# Mutating a minibinder against a Hyphomonas BLUF protein

The target is a BLUF domain-containing protein from Hyphomonas.

Target sequence: MYRLIYISSASEDISATDIRDILTTAVSNNRDMEITGLLMYNGLNFMQVLEGKRDDIEPLFEKISNDKRHVSVASILQGDADTRIFAPWAMLFKKVKPETAEDDVPEVTMSEIMALDMPDNVRTIIKNFDNLLG

Starting minibinder: LSEKEKRSREKFENIVKFVVNLLKDMKGVKLKKIKVRGNRLVFFVKDKDDDSDDDDEANYKMLFEILYKGKKNDKFLKKQGKKAMKEYDQ

Here is the predicted structure of the unmutated complex.
Amino acid sequence: MYRLIYISSASEDISATDIRDILTTAVSNNRDMEITGLLMYNGLNFMQVLEGKRDDIEPLFEKISNDKRHVSVASILQGDADTRIFAPWAMLFKKVKPETAEDDVPEVTMSEIMALDMPDNVRTIIKNFDNLLG
Amino acid sequence: LSEKEKRSREKFENIVKFVVNLLKDMKGVKLKKIKVRGNRLVFFVKDKDDDSDDDDEANYKMLFEILYKGKKNDKFLKKQGKKAMKEYDQ
């Protein structure tokens, strides 16, 4: 099993509709490819954790890297993993900055995320992003 | 420099700052080197517990890679790498 974490800058013109479309597309694609993960958004940046087969994750990340809604993309972690952190979810969503416009998108709390069993390096990455003010 | 390119550079700079701060919080690694490869900044690290004075690059590993999707500019990327290295050492 493979895990990849990236951070990106959202395009300057990203809208609530764009966020909803990113989430809807991610859930649909991830379900079809047995990919699980977490998407975090703070109003300026995305961070995403992707878990699944390397042969599915690497092409998906290439598509994300070429997506115009992501301006700069940083690969933070990638490699083999023993177990899934986010096994129940095709895409778990956390909105970090509460002033973002979309109220009807389901989201998870930081407490719920931190309750999951995860490696220390992944936990550090998620905590650092949650503290990033956009 | 267009307004679009200015904002792309600012967004890239913010991600570089995030990566530097993350590296400072990661207790097991030390940033040793930042290289420009194409339109990317590549961050090389070494284990902090390695007491060896050996700075052999064979002991470094690539940990982070940041892609800049704006106009290619080696001078800008090299400046960002130097700035990031300075900021890490503070």

All structures and binding changes here are computed predictions, not lab measurements.

## Round 1: I15S

I15S sharply decreases predicted affinity. In the starting design, I15 sits on the binder's first helix and rests against target I7, S8, S9 and S72. Small, polar serine probably leaves that space unfilled, though the variant has no reliable pose to confirm it. The start remains the current lead.

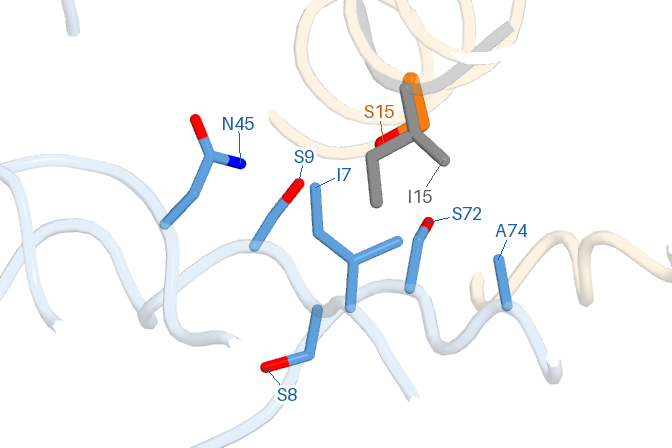
I15S laid onto the earlier design's pose, with the old side chain gray, the new one orange and target residues, including I7, S8, S9 and S72, blue. In every panel, a dashed line is a polar contact in that particular model; the discussion ignores those that don't recur across predictions.

## Round 2: F18L+L22T

With F18L+L22T, predicted binding is greatly reduced. On the same helix, the current lead's F18 meets target I7, N128, F129 and L132, while its L22 covers target T124, I125 and N128. Shrinking both plausibly strips away hydrophobic packing, but the variant's placement is uncertain and neither mutation can be blamed alone.

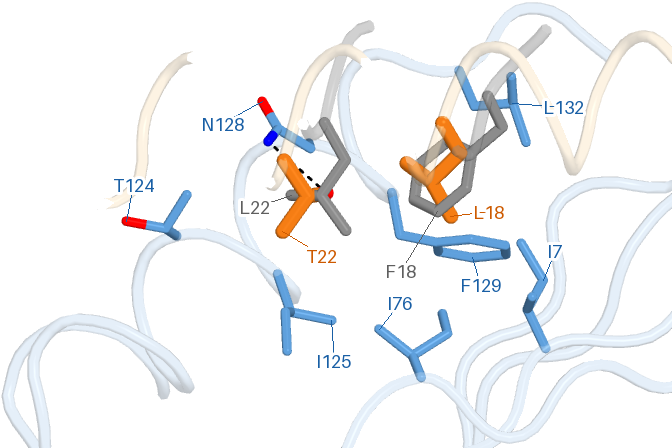
F18L+L22T beside target I7, I125, N128, F129 and L132.

## Round 3: D25H

D25H is computed to be strongly unfavorable. Binder D25, at the helix's end, hydrogen-bonds to target N128. Bulkier, mostly neutral histidine may fail to reproduce that bond, although no dependable complex emerges.

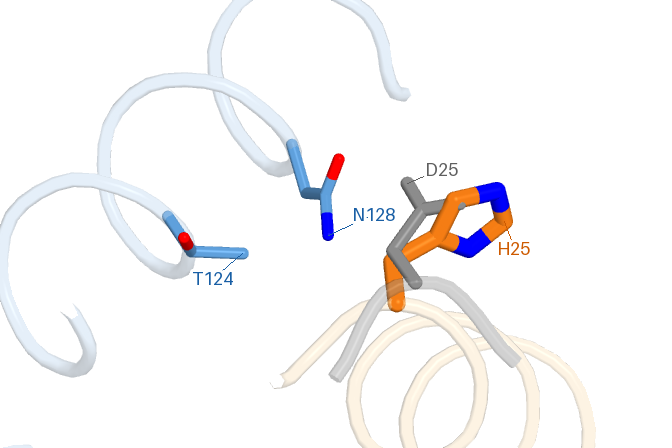
D25H with target T124 and N128.

## Round 4: L22G+D25L

Predicted affinity falls steeply with L22G+D25L, and the binding mode is unresolved. Glycine has no side chain to lay against target T124, I125 and N128, and it tends to destabilize helices. Leucine's side chain cannot hydrogen-bond to N128. Either change could be responsible.

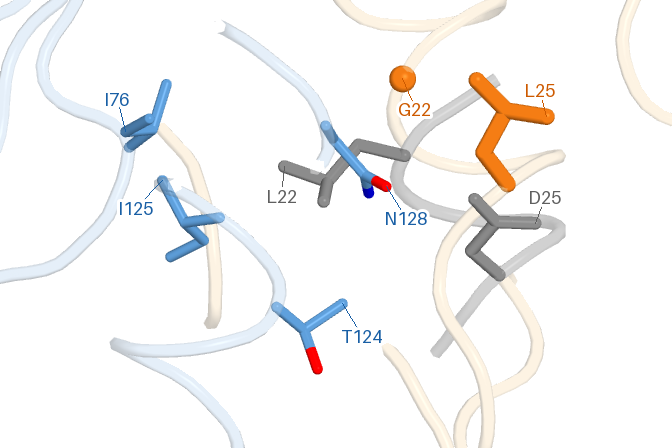
L22G+D25L near target T124, I125 and N128.

## Round 5: N14I

N14I improves predicted binding and joins the current lead. The original asparagine, on the binder's first helix, has no consistent contact, whereas isoleucine grazes target N45 and L132. A nonpolar neighbor may suit L132, and isoleucine is a better helix former, but such light contacts explain little.

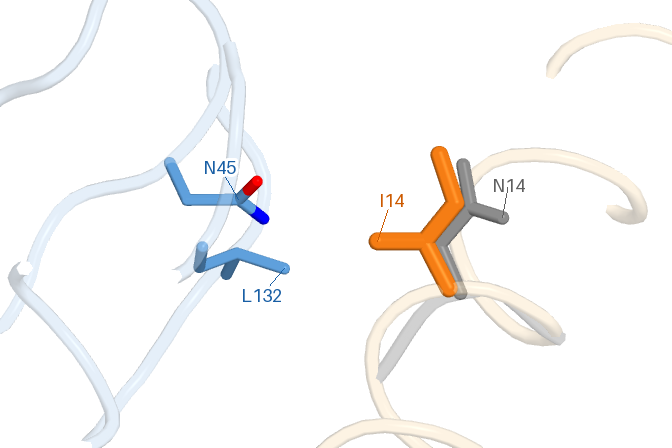
N14I next to target N45 and L132.

## Round 6: I15N+K69H

I15N+K69H greatly reduces predicted binding and leaves no trustworthy pose. In the current lead, I15 lies against target S8, S9 and S72, while loop residue K69 touches target V71 and hydrogen-bonds to the backbone of S65, D67 and H70. Asparagine may be too polar for the first site, and histidine too short for the second.

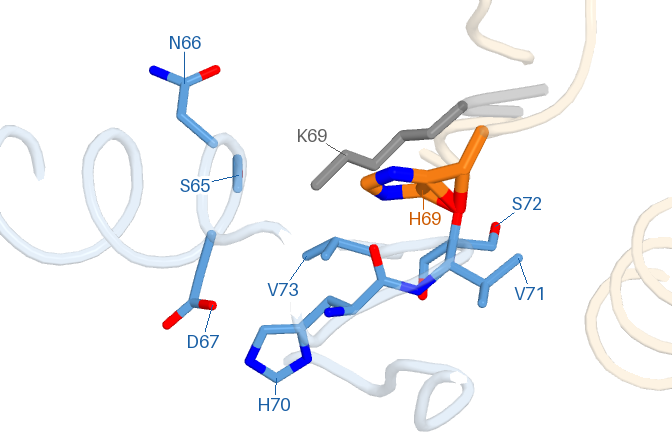
K69H among target S65, D67, H70 and V71.

## Round 7: E65A+L67S

Predicted binding is essentially unchanged by E65A+L67S, so the pair is not kept. These binder strand residues form backbone-to-backbone hydrogen bonds with target S75 and V73, respectively, both before and after mutation. Such bonds need no particular side chain, which likely explains the tolerance.

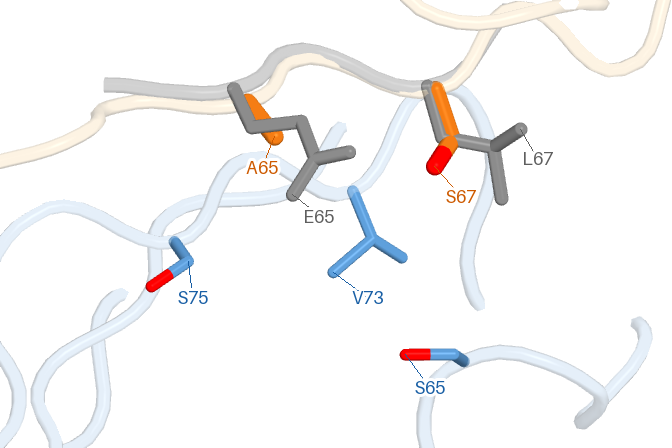
E65A+L67S alongside target S65, V73 and S75.

## Round 8: S8I+L22S

Predicted affinity increases with S8I+L22S, and both helix mutations are carried forward. Binder position 8 only brushes target V71 either way. Position 22 trades leucine's packing for a hydrogen bond to target N128. Elsewhere, binder F18 gains target I76 and binder M26 gains target L77 and I125, while binder I15 loses target S9 and S72.

A small polar residue at 22 may let its neighbors settle differently, so the losses in rounds 2 and 4 need not mean leucine is required. Still, neither mutation here is tested alone.

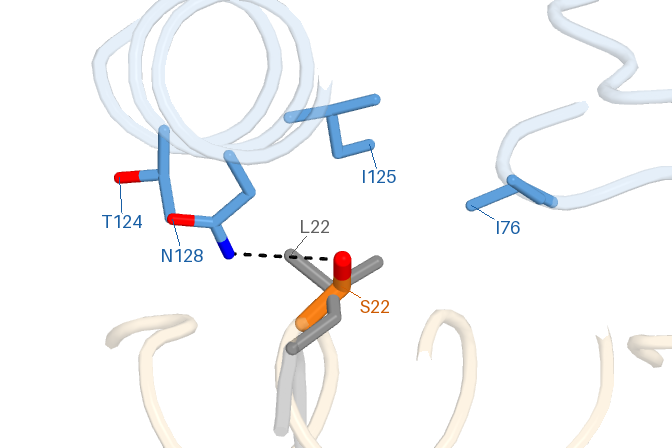
L22S facing target I76, T124, I125 and N128.

## Round 9: K11Y+K69T

K11Y+K69T is computed to be highly unfavorable. On the binder helix, K11 contacts target S9 and V71 and hydrogen-bonds to the backbone of A10. Tyrosine instead lies against target I7, S8, S9 and S72, bonding to N45 and the S8 and S9 backbone. Binder T69 merely skims target V73, losing lysine's hydrogen bonds, and the pose shifts. The new contacts apparently cannot replace what the lysines provide.

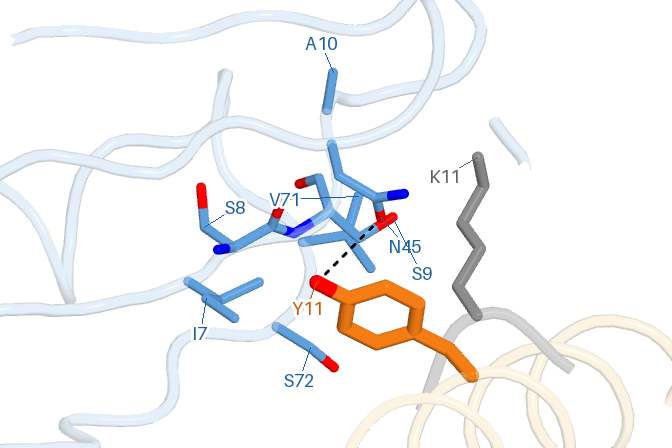
K11Y with target I7, S8, S9, A10, N45 and S72.

## Round 10: I15Y

I15Y decreases predicted affinity. Tyrosine keeps isoleucine's contacts with target I7 and S8, adds S72 and A74, and hydrogen-bonds to S8, S9 and N45. However, binder K11 loses target A10 and V71, and binder M26 loses target L77. The larger ring seems to gain contacts at other residues' expense.

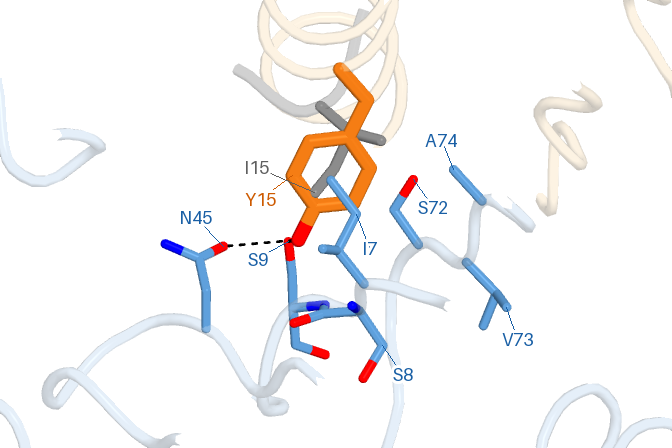
I15Y amid target I7, S8, S9, N45, S72 and A74.

## Round 11: F64I

F64I is computed to be favorable and enters the current lead. On the binder strand, phenylalanine touches target I76 and L77, while isoleucine keeps only I76. Binder K27 gains a salt bridge to target D120, although binder M26 leaves target L77 and binder E65 loses its backbone bond to target S75. The smaller, strand-friendly side chain may let the binder seat better overall.

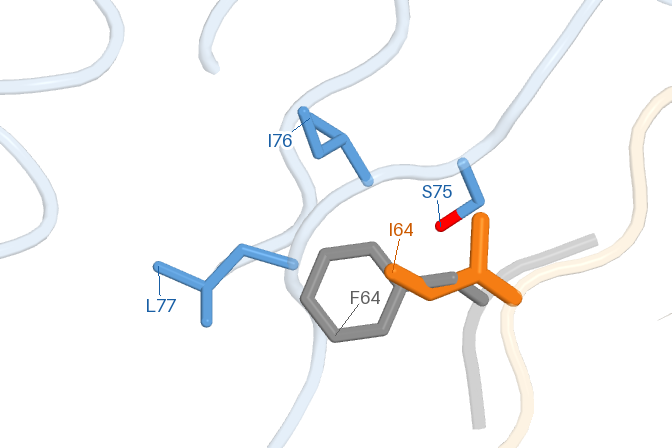
F64I beside target S75, I76 and L77.

## Round 12: I15F+D25T

Predicted binding drops sharply for I15F+D25T, with no well-defined complex. Phenylalanine may crowd the spot where isoleucine meets target I7 and S8, and threonine may miss aspartate's bond to target N128. Their effects cannot be separated.

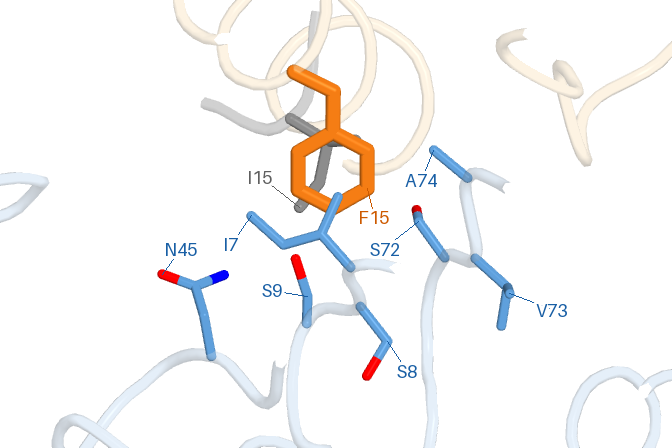
I15F near target I7, S8, S9 and S72.

## Round 13: E3K

E3K leaves predicted affinity about the same and is not retained. Neither side chain at this early helix position steadily touches the target, which probably makes the charge reversal harmless. A new contact between binder K69 and target H70 brings no evident benefit.

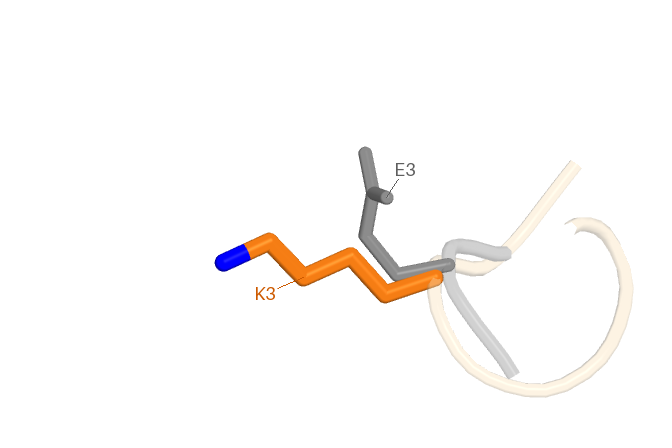
E3K, with no target residue close enough to draw.

## Round 14: R7K+I15A

R7K+I15A causes a large decrease in predicted affinity. At binder helix position 7, lysine still touches target E12 but lacks arginine's salt bridge, though binder K11 picks one up. Alanine at 15 gives up target I7 and S8 and scarcely reaches S72. Binder K27 also loses its bridge to target D120. An underfilled site at 15 would echo round 1, but R7K may contribute.

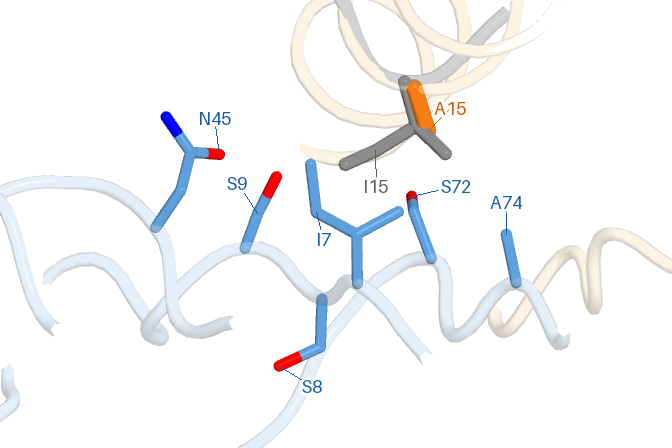
I15A with target I7, S8 and S72.

## Round 15: I15L+K69L

Predicted binding is reduced with I15L+K69L. Binder L15 keeps target I7 but swaps S8 for S72. Binder L69 still touches target V71, yet has no amino group to bond with the backbone of S65, D67 and H70. Binder K11 and I66 also lose contacts. Both altered shape and missing hydrogen bonds could matter.

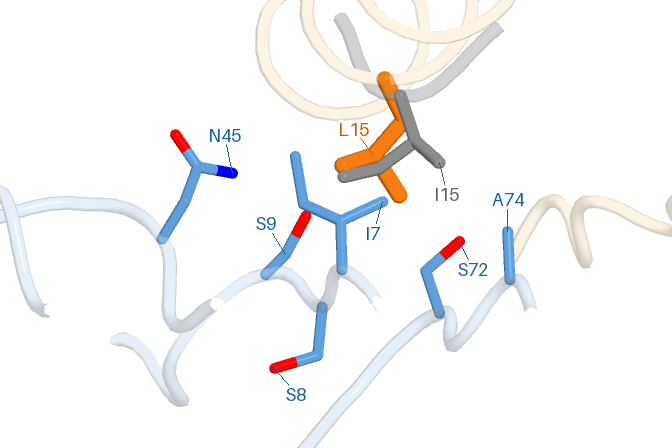
I15L next to target I7, S8 and S72.

## Round 16: K11V+M26D

K11V+M26D is computed to be very unfavorable, and the variant cannot be placed reliably. Valine lacks lysine's reach toward target S9, A10 and V71, while aspartate puts a charge where the binder's loop methionine rests on target N121. Either might disrupt the interface.

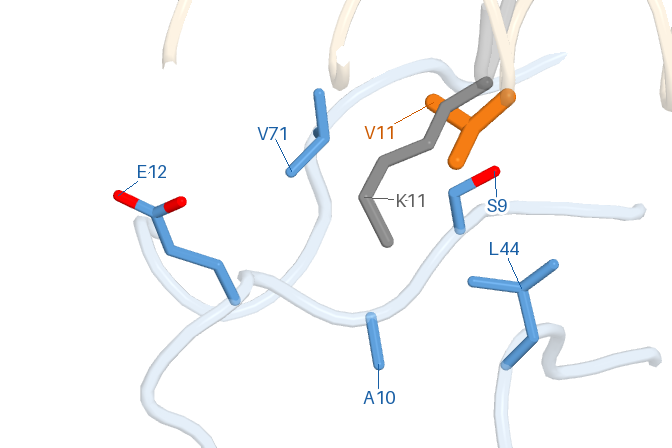
K11V near target S9, A10, E12 and V71.

## The resulting design

The top-ranked variant carries S8I+N14I+L22S+F64I. Its predicted binding is greatly improved over the start, and its interface is modelled with confidence.

Final sequence: LSEKEKRIREKFEIIVKFVVNSLKDMKGVKLKKIKVRGNRLVFFVKDKDDDSDDDDEANYKMLIEILYKGKKNDKFLKKQGKKAMKEYDQ

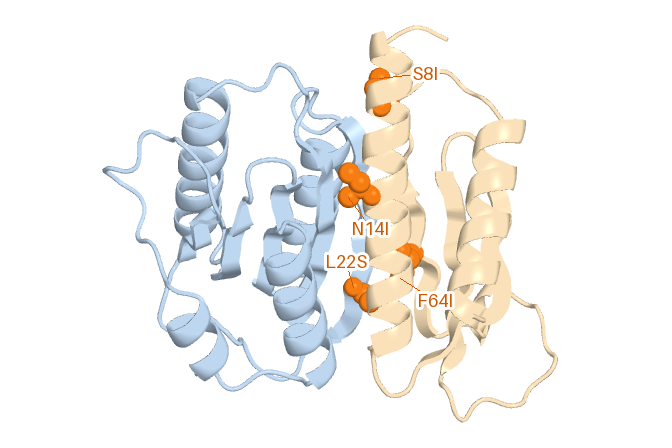
The final complex, with the target pale blue, the binder pale orange and side chains that differ from the start as orange spheres.

## What this target wants

Along the binder helix, the predictions favor isoleucine at 15, against target I7 and S8. Every variant replacing it fares worse, though only serine and tyrosine are tested alone. Nearby, the best design keeps aromatic F18 against target I7, I76, N128 and F129, and adds nonpolar I14 against target L132. Binder I8 and S22 are favored as a pair.

Around this core, the predictions favor keeping the binder's polar anchors: D25 for target N128, R7 for target E12, and long lysines at 11 and 69 for the target backbone. Only D25 is probed by itself.

On the binder strand, isoleucine is preferred over phenylalanine at 64, beside target I76, while 65 and 67 tolerate smaller side chains. The changes to avoid are small, polar or aromatic residues at 15, shorter replacements for the anchoring lysines, and swaps that add contacts while displacing existing ones.